# Nanobody mutations against a CUB domain-containing protein from Ixodidae

The target, a CUB domain-containing protein from Ixodidae: MEFITTPRFPDDYPPNTDCVWIIEPDVWGTQVKLNFSSFSLEDNCSVDWLDVKSGSNGLAPSVNHYCGQRNPSTLIGTAFMLIFHSDSVGSAKGFNISISAVGLGE

The starting nanobody, numbered sequentially along its chain: QVQLVESGGGLVQAGGSLRLSCAASGSSVSRLVVGWYRQAPGKQRELVAVINPRGRTDYADSVEGRSTISSDNAKNTVYLQLSSLKPEDTAVYYCNAFEYRDRIGPMSEMYWGQGTQVTVSS

Structure prediction before any mutation:
Amino acid sequence: MEFITTPRFPDDYPPNTDCVWIIEPDVWGTQVKLNFSSFSLEDNCSVDWLDVKSGSNGLAPSVNHYCGQRNPSTLIGTAFMLIFHSDSVGSAKGFNISISAVGLGE
Amino acid sequence: QVQLVESGGGLVQAGGSLRLSCAASGSSVSRLVVGWYRQAPGKQRELVAVINPRGRTDYADSVEGRSTISSDNAKNTVYLQLSSLKPEDTAVYYCNAFEYRDRIGPMSEMYWGQGTQVTVSS
């Protein structure tokens, strides 16, 4: 099981930050589960956000665009690319996402 | 720290071609995912082409079939060749890069160049 967090988590994330994670298992057909154990971004969705793409590069379709204080639902897929953006003002605790592999028929 | 410097922009007639260059320093392009973004006035910045360290490329529909992204490791430079240019391709073009990680979990910081203007006249 792996975890990804905003920088400084659980302290407030820094301003003017762009971070990326690629989640692509080595084994073909393996699914991964993203579970959001914590999620808190600044409420203005145009300035601080997490974009989740269904695929391993930035041209993959965006499946969800998250902001604000509500924890996202668990996601399951074969690959994800996550992009976090913060602007110059406003901050919050950020996020902690657990990543686990899921077998076929889970 | 990765630094990116774009060049090759300019004024071109519709139907013409340009080659944009993104020179990298602080890391090798052989370890970077490199993308070309563009931003037209009043529009959101959009990704138009991407290349990863394994040589895989992908293109936005708006430029597919008339663009090629490639890397030259010896010059530590990534190129975007644009052809059959249209007035709607007018934008500031930005190079973006982040370190490719071969395991789940490590964060990569994204780096941006200053941009190069492309203007396509009709």

All structures and outcomes here are computed predictions, not laboratory measurements.

## Ser108Arg

Binder Ser108, in CDR3, shares a backbone hydrogen bond with target Val20. Does Ser108Arg bind more tightly than the starting design, the current baseline?

Prediction: No, less tightly. The variant cannot be placed confidently on the target. A long, charged side chain may fit poorly where the two backbones meet.

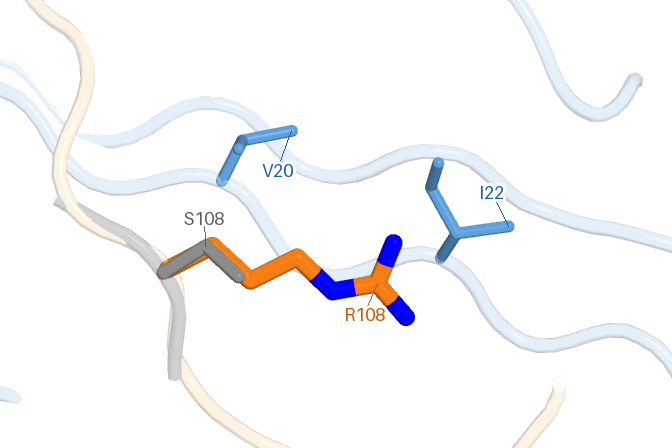
Ser108Arg beside target Val20 and Ile22, with the old side chain gray, the new one orange and target residues blue. The close-ups each come from a single predicted structure, whose polar contacts are dashed; some don't hold up in repeat predictions, and the text doesn't count them.

## Asp58Met+Phe98Ser+Pro106Glu

Binder Asp58 (CDR2) hydrogen-bonds to target Asn57 and touches Leu59. In CDR3, Phe98 rests against target Val20, Ile22 and Met81, while Pro106 grazes target Val20 and Trp21. How would you characterise the outcome of replacing all three?

Prediction: Greatly impaired binding, with no reliable binding geometry. Losing the aromatic ring could remove hydrophobic packing, but this variant cannot apportion the blame.

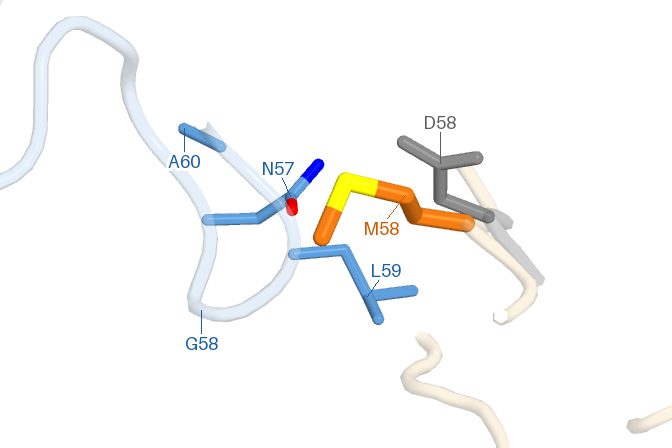
Asp58Met, overlaid on the baseline pose, with target Asn57, Gly58, Leu59 and Ala60.

## Met107Glu

Met107, in the binder's CDR3, nestles against target Pro7, Cys19 and Trp21. What would you expect glutamate here to do to binding, if anything?

Prediction: Probably weaken it greatly. No dependable complex emerges. These largely nonpolar neighbours likely suit methionine and offer little compensation for burying a charge.

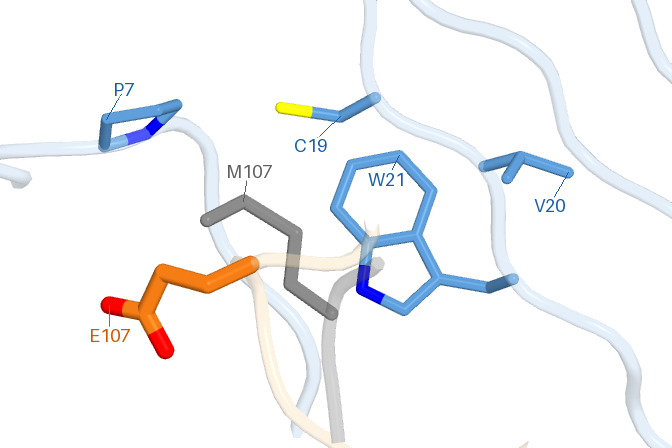
Met107Glu with target Pro7, Cys19, Val20 and Trp21.

## Asp58Glu+Ser108Asp+Met110Ala

Binder Asp58 and Ser108 hydrogen-bond to target Asn57 and Val20, respectively. Binder Met110 (CDR3) pairs its backbone with target Asp18 and lies against Asp18 and Val20. Is this variant a gain or a loss for binding?

Prediction: Seemingly a large loss, and its contacts are uncertain. Reduced packing from alanine or added charge near the target strand could contribute, though neither is isolated.

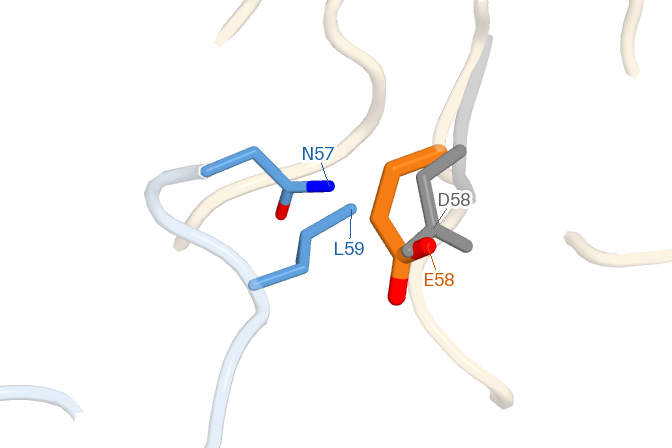
Asp58Glu, overlaid on the baseline pose, with target Asn57 and Leu59.

## Glu109Pro

Binder Glu109, in CDR3, only brushes target Asp18. Does Glu109Pro bind more tightly than the baseline?

Prediction: No, less tightly. Proline makes the same faint contact, so contacts do not explain the change. Both flanking binder residues pair with a target strand, and proline's constrained backbone may suit that arrangement poorly.

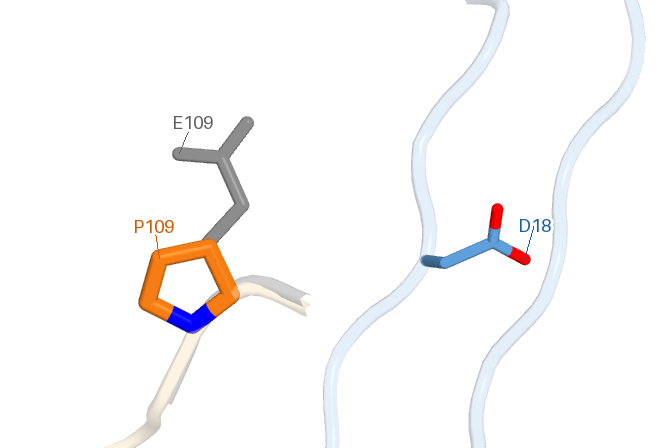
Glu109Pro beside target Asp18.

## Ser108Gln

Glutamine replaces binder Ser108, the backbone partner of target Val20, with a longer, uncharged side chain. How would you characterise the outcome?

Prediction: Greatly impaired binding, without a trustworthy placement. Charge alone therefore cannot explain this position's sensitivity. Limited room is plausible, although the larger arginine is less damaging.

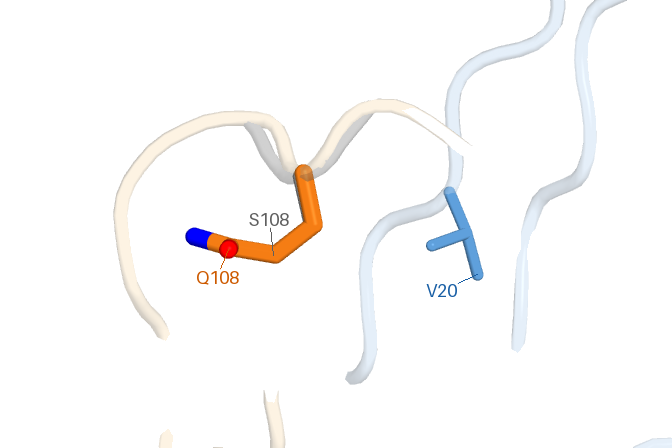
Ser108Gln beside target Val20.

## Val50Thr+Arg56Pro+Asp58Gln

In the binder's CDR2, Val50 rests on target Asn57, Arg56 skims target Glu24 and Ser56, and Asp58 contacts target Asn57 and Leu59. What should these mutations do to binding, if anything?

Prediction: Probably nothing much, and the baseline stays. Thr50 grazes target Leu59, Pro56 has no lasting contact, and Gln58 only brushes target Asn57 and Leu59. The hydrogen bond from Asp58 appears dispensable in this combination.

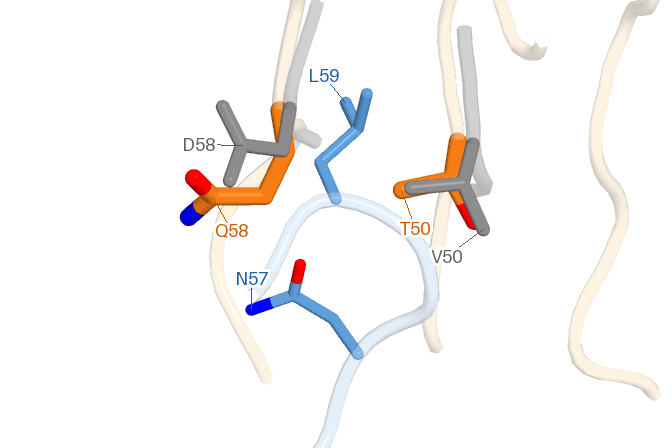
Asp58Gln and Val50Thr with target Asn57 and Leu59.

## Asp58Met

Binder Asp58, which hydrogen-bonds to target Asn57 and leans on Leu59, now changes alone. Is methionine a gain or a loss?

Prediction: Seemingly a large loss, leaving the binding geometry unresolved. Since glutamine is tolerated in combination, this position may need polarity more than one particular hydrogen bond. Asp58Met could also account for the earlier loss with Phe98Ser and Pro106Glu.

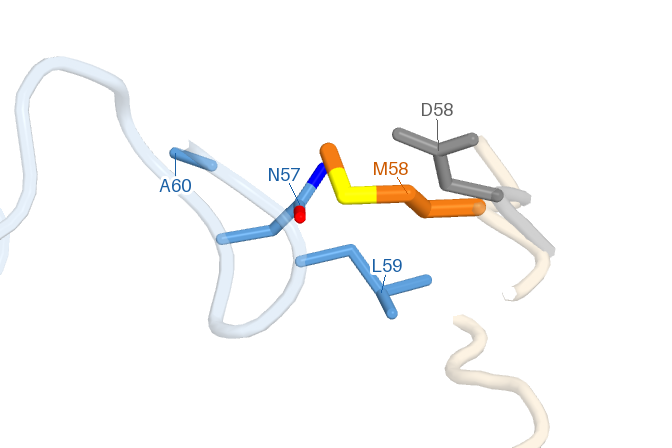
Asp58Met, overlaid on the baseline pose, with target Asn57, Leu59 and Ala60.

## Val50Arg+Pro106Ile+Met110Arg

Binder Val50 meets target Asn57, binder Pro106 skims target Val20 and Trp21, and binder Met110 lies across target Asp18 and Val20. Does this variant bind more tightly than the baseline, still the starting design?

Prediction: No, far less tightly. Its contacts cannot be assigned reliably. Two bulky, charged side chains may be hard to accommodate in place of nonpolar ones, but the individual effects are unknown.

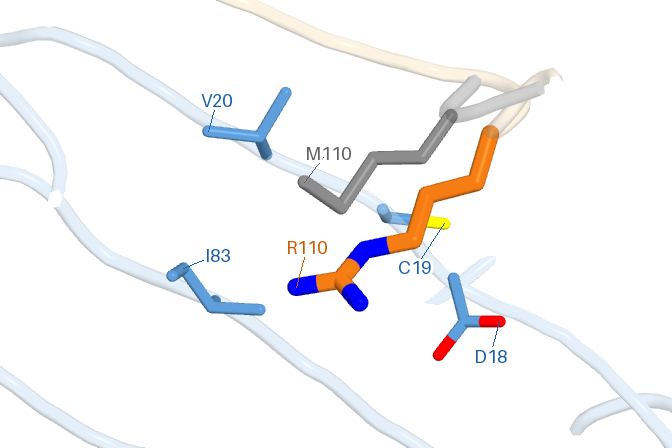
Met110Arg, overlaid on the baseline pose, with target Asp18, Cys19, Val20 and Ile83.

## Glu109Ile

Binder Glu109, in marginal contact with target Asp18, becomes a branched, hydrophobic residue. How would you characterise the outcome?

Prediction: Greatly improved binding, and this variant becomes the baseline. Ile109 only grazes target Asp18 and Cys19, so direct packing explains little. Isoleucine, unlike proline, favors strand geometry and may steady the neighbouring backbone hydrogen bonds. Removing a negative charge near target Asp18 may help, but proline does that too.

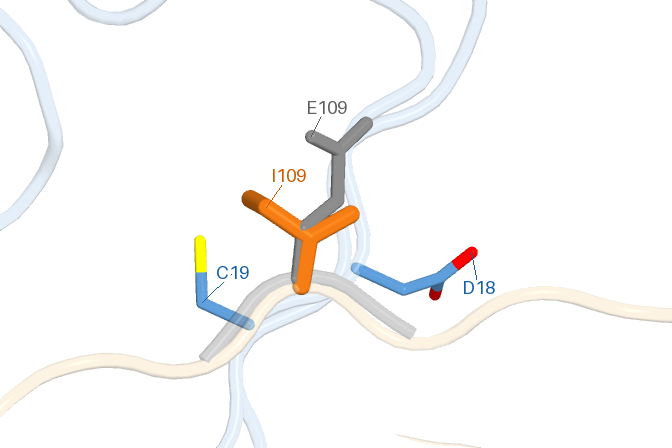
Glu109Ile with target Asp18 and Cys19.

## Val50Tyr

On the Glu109Ile baseline, binder Val50 sits against target Asn57. What would you expect tyrosine here to do to binding?

Prediction: Probably weaken it greatly. Tyr50 still touches Asn57, but binder Asp58 loses its hydrogen bond to that residue, and binder Ile104 loses contact with target Ile99. In this setting, the ring may disturb its surroundings without adding a compensating bond.

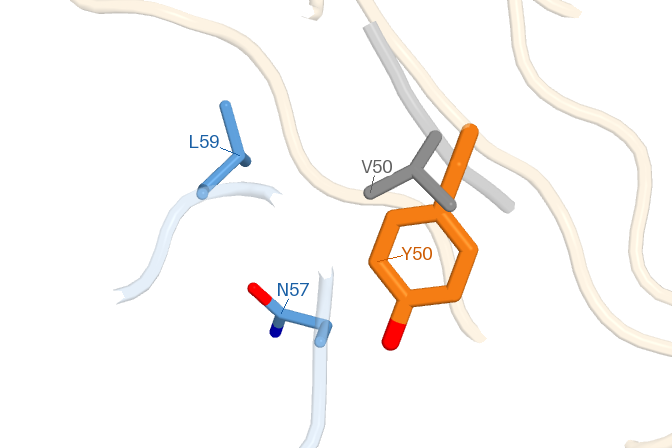
Val50Tyr with target Asn57 and Leu59.

## Phe98Tyr

Binder Phe98 covers a hydrophobic patch formed by target Val20, Ile22 and Met81. Is adding a hydroxyl to its ring a gain or a loss?

Prediction: Seemingly neither, so it is not carried forward. Tyr98 retains target Val20 and Met81 but leaves Ile22, which gains a backbone hydrogen bond with binder Gly105. These changes may offset each other.

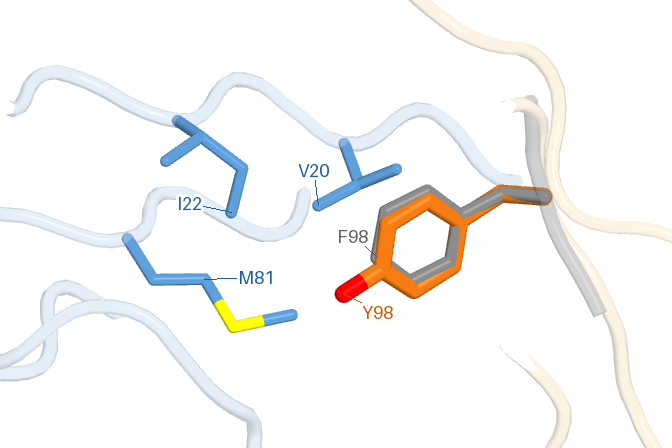
Phe98Tyr with target Val20, Ile22 and Met81.

## Arg31Thr+Val50Tyr+Pro106Ala

In the binder, Arg31 (CDR1) has no persistent target contact, Val50 touches target Asn57, and Pro106 lightly meets target Val20 and Trp21. Does this variant bind more tightly than the baseline?

Prediction: Yes, more tightly, and all three mutations join Glu109Ile in the baseline. Tyr50 now hydrogen-bonds to target Asn57 and lies against Asn57 and Leu59, while Thr31 and Ala106 add no contacts. Binder Gly105 gains a backbone hydrogen bond with target Ile22.

Binder Asp58 and Ile104 lose the same contacts as with Val50Tyr alone, but here the new bonds may compensate. Arg31Thr, Pro106Ala or both apparently change how tyrosine is accommodated, perhaps because removing proline lets CDR3 adjust.

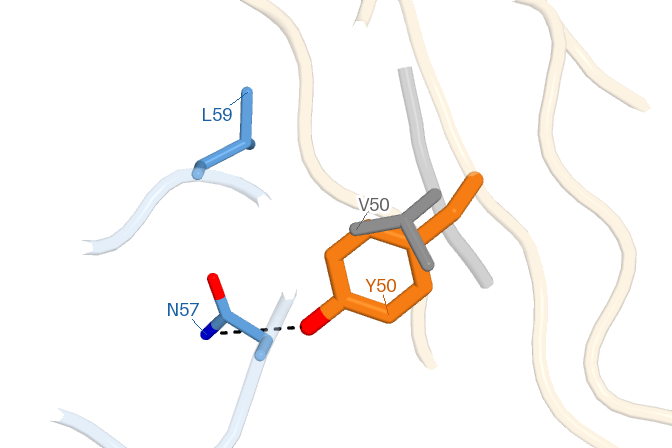
Val50Tyr beside target Asn57 and Leu59.

## Gly105Lys

Binder Gly105, in CDR3, has no side chain and bonds to the backbone of target Ile22. How would you characterise the outcome of introducing lysine?

Prediction: Impaired binding. Yet Lys105 keeps that bond, touches target Glu2, Ile23 and Ile99, and forms salt bridges with target Glu2 and Asp26. Elsewhere, binder Asp58 gains contact with target Leu59, while binder Met110 loses target Ile83. That loss, or the loss of glycine's backbone freedom, may outweigh the added contacts.

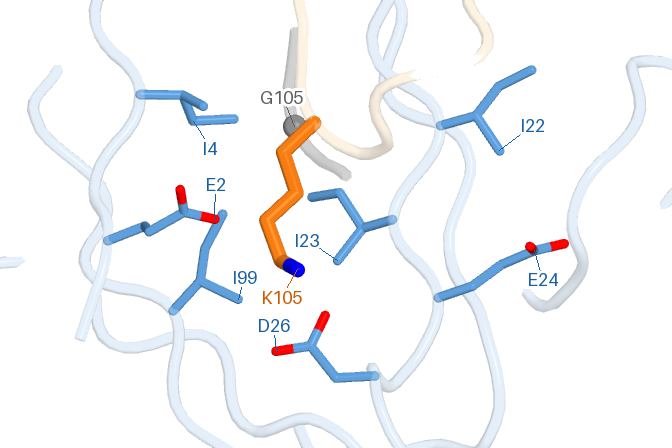
Gly105Lys with target residues including Glu2, Ile22, Ile23, Asp26 and Ile99.

## Ser108Thr

Threonine adds one methyl group to binder Ser108, whose backbone pairs with target Val20. What should that do to binding, if anything?

Prediction: Probably weaken it greatly. The backbone hydrogen bond survives, so the contacts offer no explanation. Every replacement tried here is larger than serine, which suggests little tolerance for extra bulk.

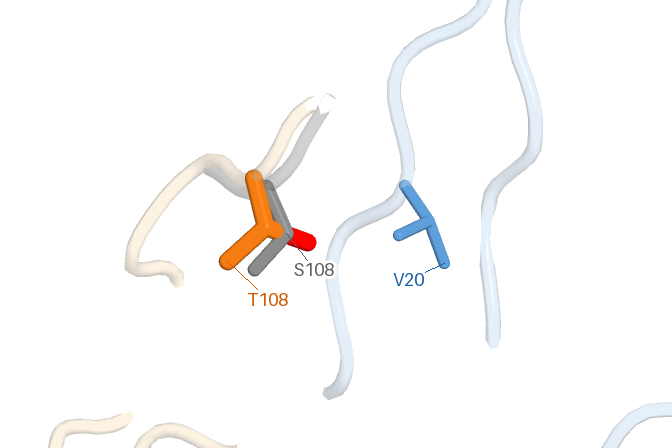
Ser108Thr beside target Val20.

## Ile104Leu

In the baseline, binder Ile104 (CDR3) lies along target Ile23, Glu24 and Pro25. Is its isomer leucine a gain or a loss?

Prediction: Seemingly a wash, and isoleucine stays. Leu104 keeps target Ile23 and Pro25 and trades Glu24 for Ile99, while binder Asp58 picks up target Leu59. This surface appears to accept either hydrophobic shape.

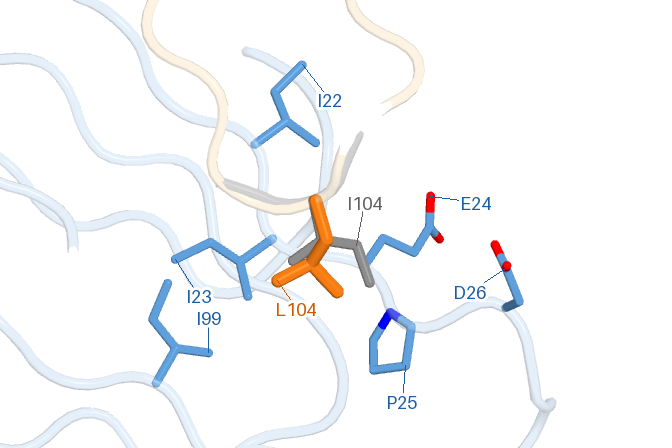
Ile104Leu with target residues including Ile23, Glu24, Pro25 and Ile99.

## Phe98Tyr on the updated baseline

Binder Phe98 still contacts target Val20, Ile22 and Met81, but the baseline now includes Arg31Thr+Val50Tyr+Pro106Ala. Does the Phe98Tyr variant bind more tightly than this baseline?

Prediction: Yes, more tightly, and the mutation is kept. Tyr98 again rests on target Val20 and Met81, with no new contact to explain the gain. Its earlier neutral outcome suggests that the benefit depends on the accompanying mutations.

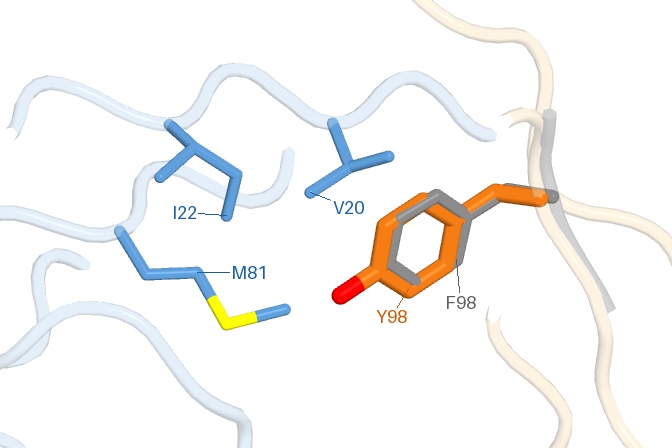
Phe98Tyr beside target Val20, Ile22 and Met81.

## What this target wants from a binder

The best design overall carries Arg31Thr+Val50Tyr+Phe98Tyr+Pro106Ala+Glu109Ile. It has a confidently modelled interface and is predicted to bind far better than the starting nanobody.

Its sequence: QVQLVESGGGLVQAGGSLRLSCAASGSSVSTLVVGWYRQAPGKQRELVAYINPRGRTDYADSVEGRSTISSDNAKNTVYLQLSSLKPEDTAVYYCNAYEYRDRIGAMSIMYWGQGTQVTVSS

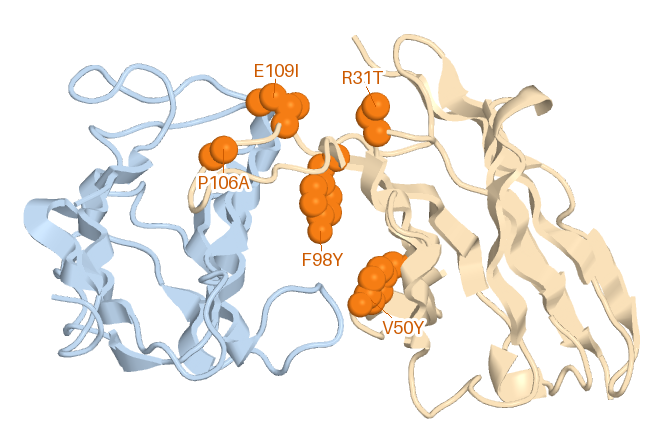
The whole final complex, with the target pale blue, the binder pale orange and side chains that differ from the start as orange spheres.

The predictions favor a CDR3 that runs along a target strand, with binder Gly105, Ser108 and Met110 bonding to the backbones of target Ile22, Val20 and Asp18, respectively. They prefer glycine at 105, serine at 108 and strand-friendly isoleucine at 109, the mutation with the largest predicted gain.

Around this pairing, they favor hydrophobic binder side chains: Met107 against target Pro7, Cys19 and Trp21; Met110 against target Val20 and Ile83; and isoleucine or leucine at 104 against target Ile23. Binder position 98 suits an aromatic ring, preferably tyrosine in the final setting. Binder Arg103 adds a salt bridge with target Glu2, though its contribution is untested.

The target loop from Asn57 to Leu59 is met by binder framework residue Leu47 and by Tyr50, which is favored only in the company of Arg31Thr+Pro106Ala.

The predictions disfavor larger residues at binder position 108, glutamate at 107, proline at 109, methionine at 58 and, despite its extra contacts, lysine at 105.